Researcher: The target is L-2-amino-thiazoline-4-carboxylic acid hydrolase from unclassified Methanomassiliicoccales. Its helical site mixes aromatic and aliphatic side chains with polar ones, so a 68-residue minibinder must cover greasy surface without stranding charges.

Target: MGELKNIAYSRDEKEAMLGQAMSQWWLGAIATMMKAMGPEATMKAYGPTMRQIGRDWANQFVKEKGFKGHDAMATASVIRMWESMMGIEGKVLEASPDKVVVRNTSCPLAKAMPQACESLECAIWGHLDVISPGYRFESRANMTKGDPYCEWCIEKKR

Starting binder: MDYKKFMKQELEVTLKAYGIDSSSSKEEREKAIKEIVKTVVEQLKEMFEWSDEKAEEMVKLFEDVLLE

Predicted structure:
Amino acid sequence: MGELKNIAYSRDEKEAMLGQAMSQWWLGAIATMMKAMGPEATMKAYGPTMRQIGRDWANQFVKEKGFKGHDAMATASVIRMWESMMGIEGKVLEASPDKVVVRNTSCPLAKAMPQACESLECAIWGHLDVISPGYRFESRANMTKGDPYCEWCIEKKR
Amino acid sequence: MDYKKFMKQELEVTLKAYGIDSSSSKEEREKAIKEIVKTVVEQLKEMFEWSDEKAEEMVKLFEDVLLE
């Protein structure tokens, strides 16, 4: 006679549920503001705030985790951690100190409008401001624009 | 990873757009949060074609997180 497994909400299941809820909240909140104020006003109001949120998250992560490194791989690692939290899945196609390319093929935000994704990209720039200021971010493909996947690059500035 | 913290950080951006600031009472803030949650869920319901039952479930979930 085996013991019954504890199948109540585990931390892993609860974290996954909350991660999905966070992603849906973010998407719904951006859509709500877009409908209330239009895309230009929303991006004007939201972009700088999201960039500052990105800086704050990066600062907290660096201080609390003892994170090291200031190259393309350093910031990309932190961004992929956040992507994993939000349920975004993909592969690293290239990784070096000067350049990282990531392709994401599953994203809970895939039905978002491009402007919602643009606001999330502001947070990525915020991470670069703190961790890897000599680098830039480029979105090469985006499912919200009709592409079959998302693809982004973090690369040393010229 | 503290997902609730991130949702609350994003909520503060939305609350500011709704005119809620440090001078707002707790009651005004909570009322605004409930109104915002309803509006957000209406957008998500249309976007994801949720049933009325799913939409009600999500209202409760978001309120449980954001009104803690």

Modeller: Both the complexes and the binding outcomes are computed, not measured. Each mutant is compared with the incumbent, the best binder so far.

Researcher: Binder L11 touches target W25, and binder L61 target A21. Your call on L11I/L61I: keep or cut?

Modeller: Cut; predicted binding worsens sharply. I11 still meets target W25, but I61 loses steady contact and the first helix loses some packing. The contacts don't reveal which mutation matters.

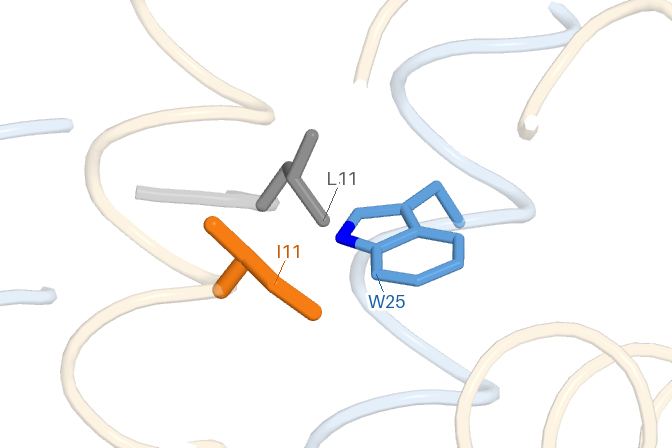
L11I beside target W25, with the old side chain gray, the new one orange and target residues blue. The close-ups each come from a single predicted structure, whose polar contacts are dashed; the discussion ignores those that don't recur across predictions.

Researcher: F48 lies against target L27, and F62 against target A21, Q24 and W25. Is F48L/F62D stronger or weaker?

Modeller: Much weaker, by prediction, with no reliable placement. Burying aspartate against a tryptophan is plausibly costly, though F48L may contribute.

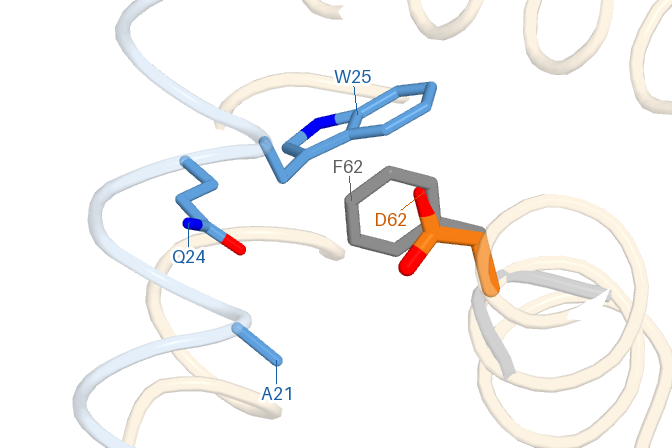
F62D overlaid on the incumbent's pose, with target A21, Q24 and W25.

Researcher: In the second helix, V37 touches target W25 and Q43 target T32. Would V37I/Q43R bind less well than the incumbent?

Modeller: Yes, the prediction is plainly worse. I37 keeps its contact, while R43 sits by target A31 and K35, where the positive charges may repel.

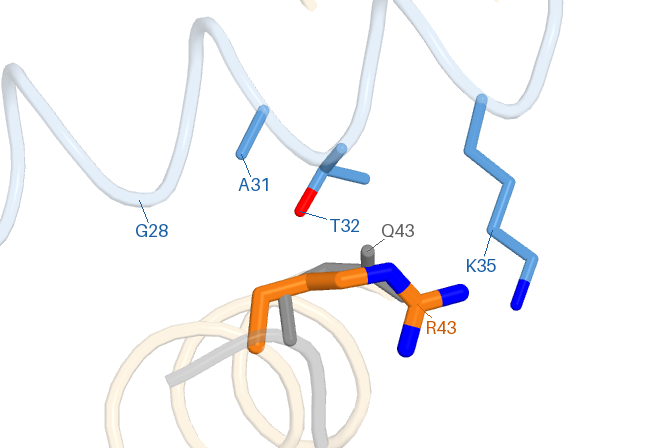
Q43R with target G28, A31, T32 and K35.

Researcher: M1 grazes target E15; V40 rests on target W25, G28 and A29. Does M1A/V40L gain or lose affinity?

Modeller: It loses much of its predicted affinity, and its placement is uncertain. Glycine and alanine let a helix approach closely, so leucine may be too long there.

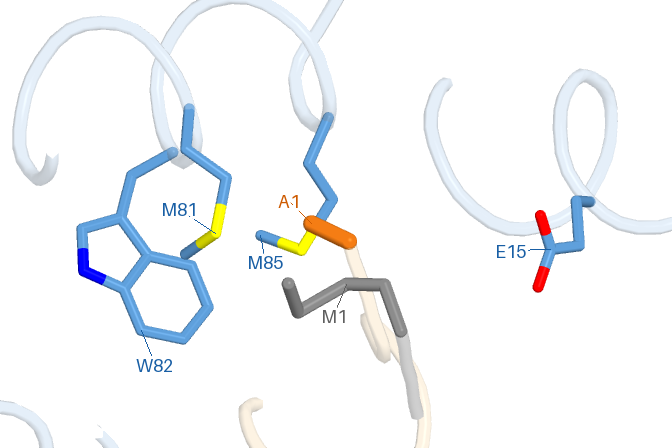
M1A overlaid on the incumbent's pose, with target E15, M81, W82 and M85.

Researcher: Q9 has no lasting contact, and V37 meets target W25. Where does Q9A/V37M stand?

Modeller: Far behind in predicted binding. A9 brushes target T49 and I53, and M37 retains target W25, but V40 loses target A29 and Q43 target T32. Methionine may displace the second helix.

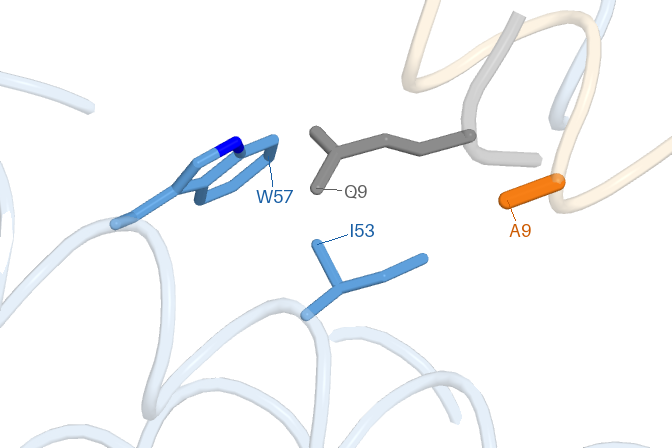
Q9A with target I53 and W57.

Researcher: In the third helix, L61 touches target A21 and L66 target W25. Keep or cut L61V/L66F?

Modeller: Keep; predicted binding improves, making this the incumbent. F66 lies against target W25, while V61 only skims target A21. An aromatic partner may suit the tryptophan, but neither mutation is isolated.

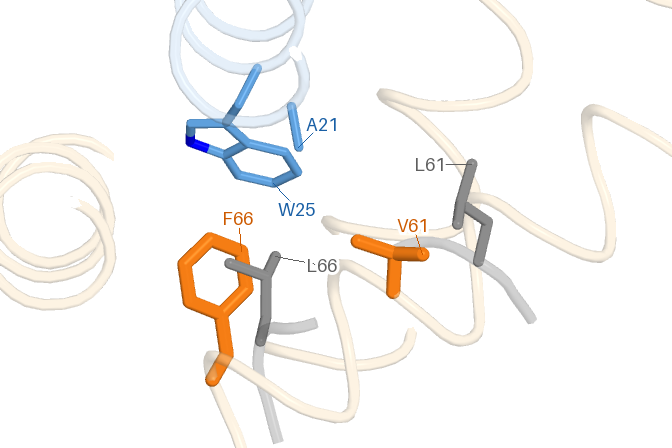
L61V/L66F with target A21 and W25.

Researcher: M1 now contacts target W57 and Q60, and V40 target W25, G28, A29 and T32. Would M1S/V40Y be stronger or weaker?

Modeller: Much weaker in the prediction, without a dependable pose. Tyrosine probably overfills the shallow space at 40, though serine also removes a greasy side chain.

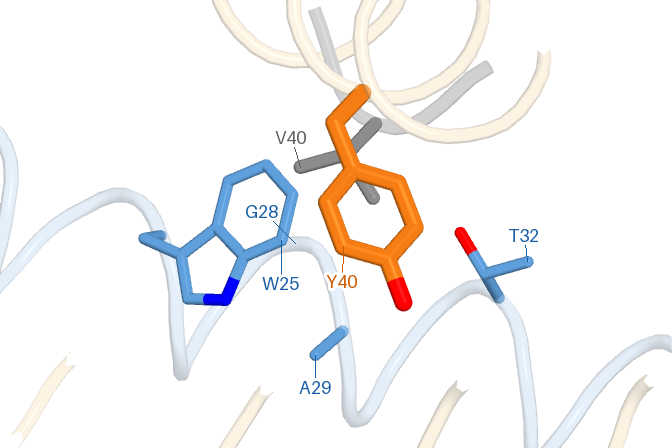
V40Y with target W25, G28, A29 and T32.

Researcher: V40 has those same neighbours, and Q43 now touches target K35. Would V40A/Q43N bind less well?

Modeller: Yes, it is expected to. N43 hydrogen-bonds to target T32, as does the A40 backbone, but A40 no longer reaches target A29, and V37 leaves target W25. The new bonds may not repay the lost packing.

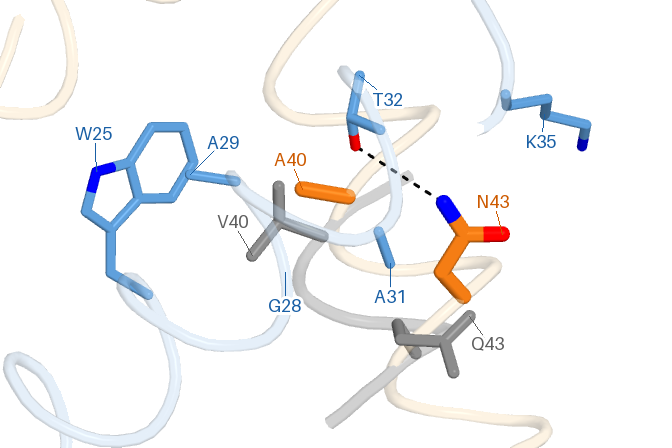
V40A/Q43N with target W25, G28, A29, A31, T32 and K35.

Researcher: M7 touches target M22, and F62 target A21 and W25. Does M7W/F62Y gain or lose affinity?

Modeller: It loses predicted affinity. W7 and Y62 hydrogen-bond to the target backbone at M22 and A21 respectively, yet F6 loses target M22 and W50 target Q24. The added bulk may push neighbours away.

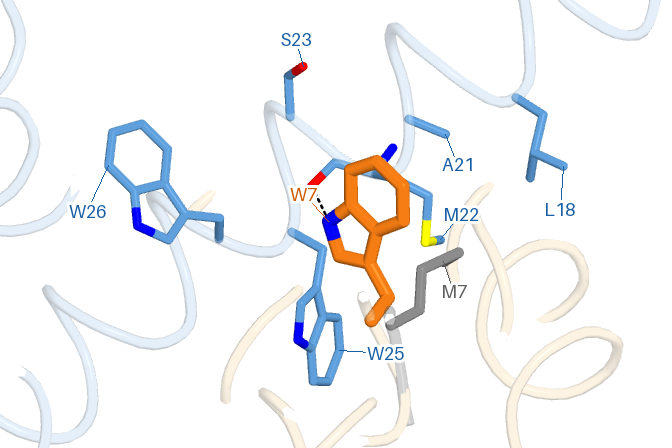
M7W with target L18, A21, M22, W25 and W26.

Researcher: M1 rests on target W57 and Q60, and L44 on target Q24 and G28. Where does M1L/L44F stand?

Modeller: Far behind, as modelled, with no trustworthy pose. A rigid ring may not fit over the target's glycine, although M1L could share responsibility.

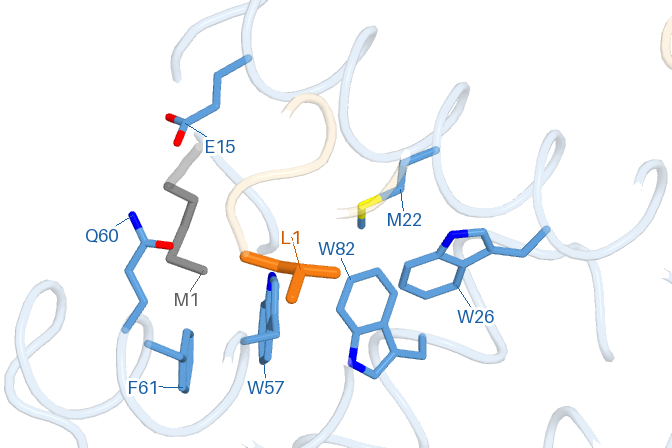
M1L overlaid on the incumbent's pose, with target M22, W57, Q60 and W82.

Researcher: D2 grazes target Q60, and F66 sits on target W25. Your call on D2Y/F66W?

Modeller: Cut; predicted binding falls steeply. Y2 finds no stable partner. W66 reaches target M22 as well as W25, but Y3 loses target L18 and F6 target M22, suggesting the larger ring disturbs the first helix.

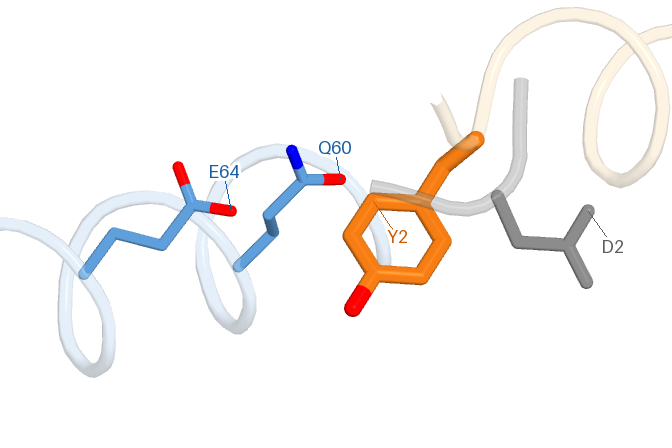
D2Y with target Q60 and E64.

Researcher: F6 contacts target M22, I53, D56 and W57. Q9 now touches target I53 and hydrogen-bonds to target D56. Is F6S/Q9L stronger or weaker?

Modeller: Stronger, by prediction, and the new incumbent. S6 retains target M22 and I53 and hydrogen-bonds to target W57; L9 lies on target I53. A smaller residue may let the helix settle while leucine supplies greasy contact, but their effects can't be separated.

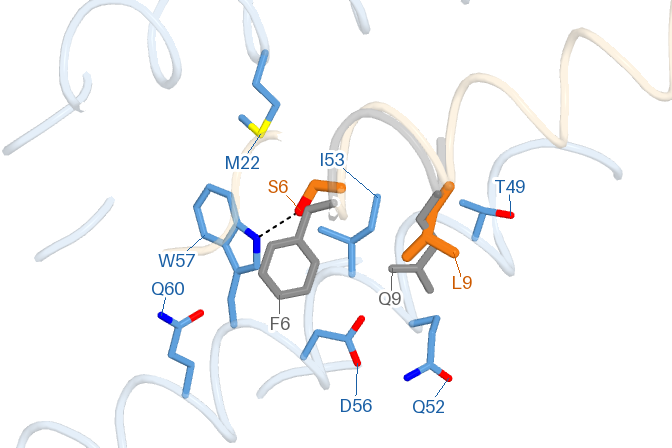
F6S/Q9L with target M22, I53, D56 and W57.

Researcher: Y3 spans target E15, L18, G19, M22 and W57; M7 meets target A21 and M22. Would Y3H/M7F bind less well?

Modeller: Yes, predicted binding is far poorer and the placement unreliable. Histidine may cover tyrosine's patch inadequately, or phenylalanine may crowd position 7, as tryptophan perhaps does.

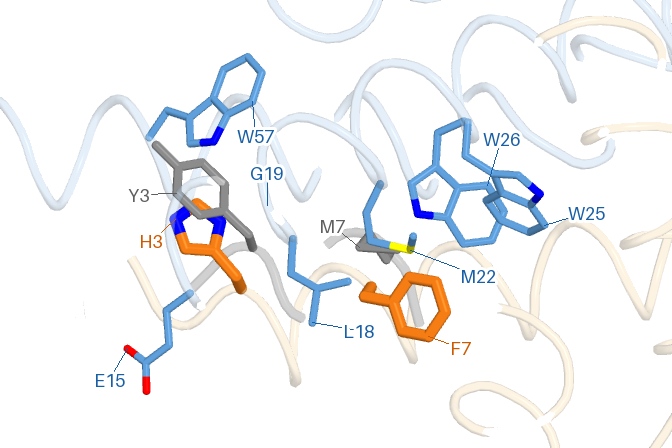
Y3H/M7F with target E15, L18, G19, M22, W25 and W57.

Researcher: L11 now just brushes target W25, and I36 lies against it. Does L11Y/I36M gain or lose affinity?

Modeller: The computed loss is large, with no convincing pose. Reshaping the pocket around that tryptophan may be responsible, but there are no dependable contacts to check.

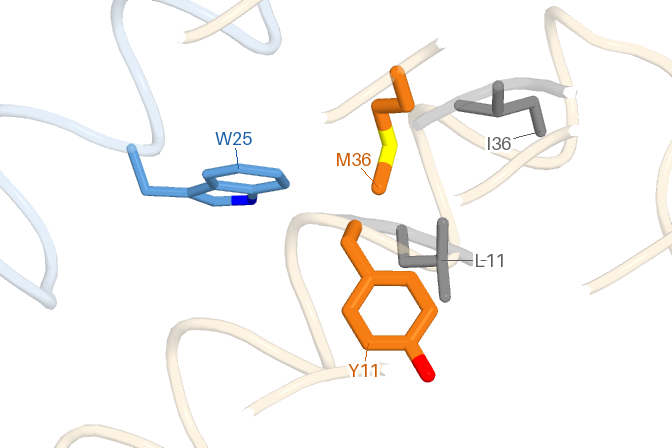
L11Y/I36M with target W25.

Researcher: K5 forms a salt bridge with target D56, and F48 touches target L27. Where does K5R/F48H stand?

Modeller: About level in predicted binding, so the incumbent stays. R5 preserves the bridge, and H48 trades packing for a hydrogen bond to target Q24, possibly an even exchange.

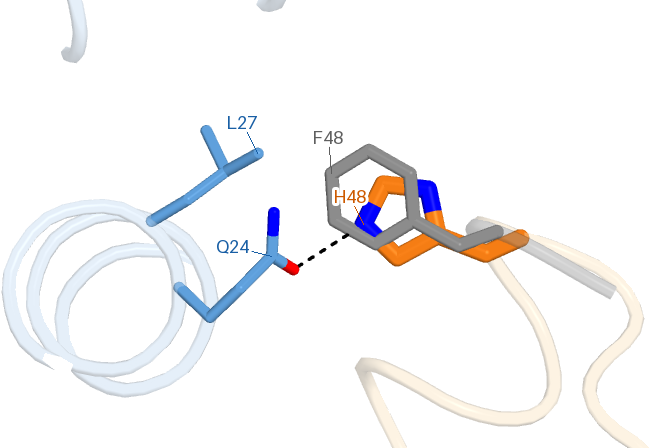
F48H with target Q24 and L27.

Researcher: E10 sits against target W25, W26 and Y46, hydrogen-bonding to the last. L44 covers target Q24 and G28. Keep or cut E10R/L44F?

Modeller: Cut; predicted binding drops sharply and no pose is credible. Arginine may be too long and charged for this hollow, but L44F also appears in an earlier large loss and might suffice.

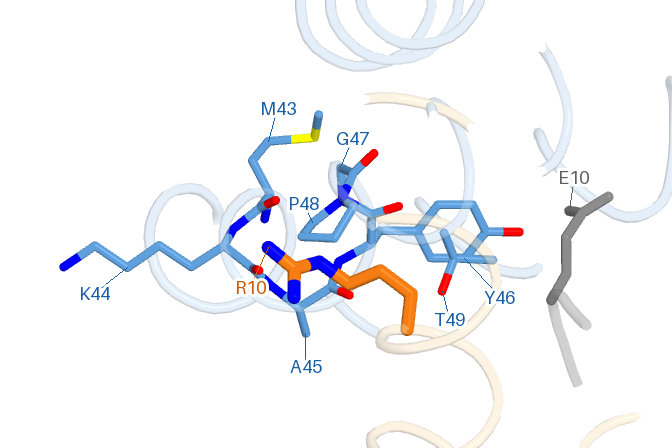
E10R overlaid on the incumbent's pose, with target A45, Y46 and T49.

Researcher: M1 now touches target W57, Q60, F61 and W82, and E10 has those same aromatic neighbours. Is M1P/E10I stronger or weaker?

Modeller: Stronger in the prediction, so both carry forward. P1 keeps target W57 and W82. I10 contacts target M22, W25, W26, Y46, M50 and I53, while T14 takes over hydrogen-bonding to target Y46. Replacing a buried charge with hydrocarbon probably helps, though proline may contribute.

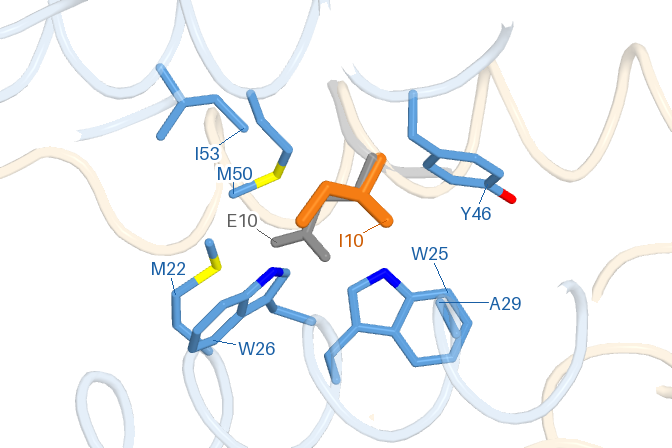
E10I with target M22, W25, W26, Y46, M50 and I53.

Researcher: Which design is best overall?

Modeller: That one, combining M1P/F6S/Q9L/E10I/L61V/L66F. It is predicted to bind far better than the start, with a confidently modelled interface.

Final binder: PDYKKSMKLILEVTLKAYGIDSSSSKEEREKAIKEIVKTVVEQLKEMFEWSDEKAEEMVKVFEDVFLE

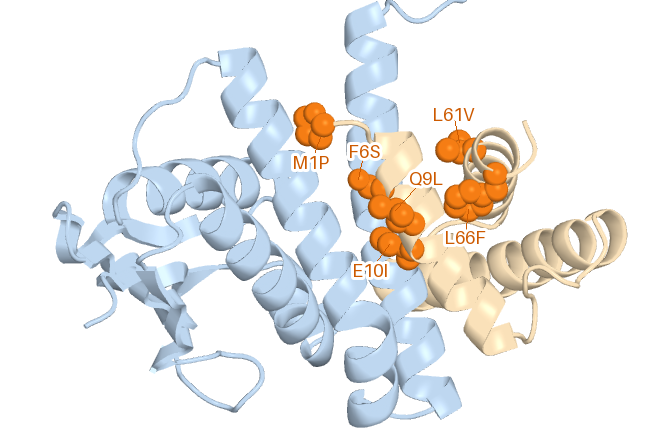
The final complex, with the target pale blue, the binder pale orange and the changed side chains as orange spheres.

Researcher: What does this target want from a binder?

Modeller: The predictions favor a closely fitted hydrophobic face, with the caveat that every mutation comes paired. Target W25 is the hub, surrounded by the binder's aliphatic M7, I10, L11, V37 and V40 and aromatic F62 and F66. Along the first helix, they favor tyrosine at 3, a small hydrogen-bonding residue at 6, leucine at 9 and isoleucine in the greasy hollow at 10. Polar contacts complete the fit: binder K5 to target D56, and binder T14 to target Y46.

They disfavor extra bulk at binder positions 40 and 44 over target G28, rings at 7, tryptophan at 66, charge at 10 or 62, and arginine near target K35. New hydrogen bonds seem poor compensation when the surrounding packing is disturbed.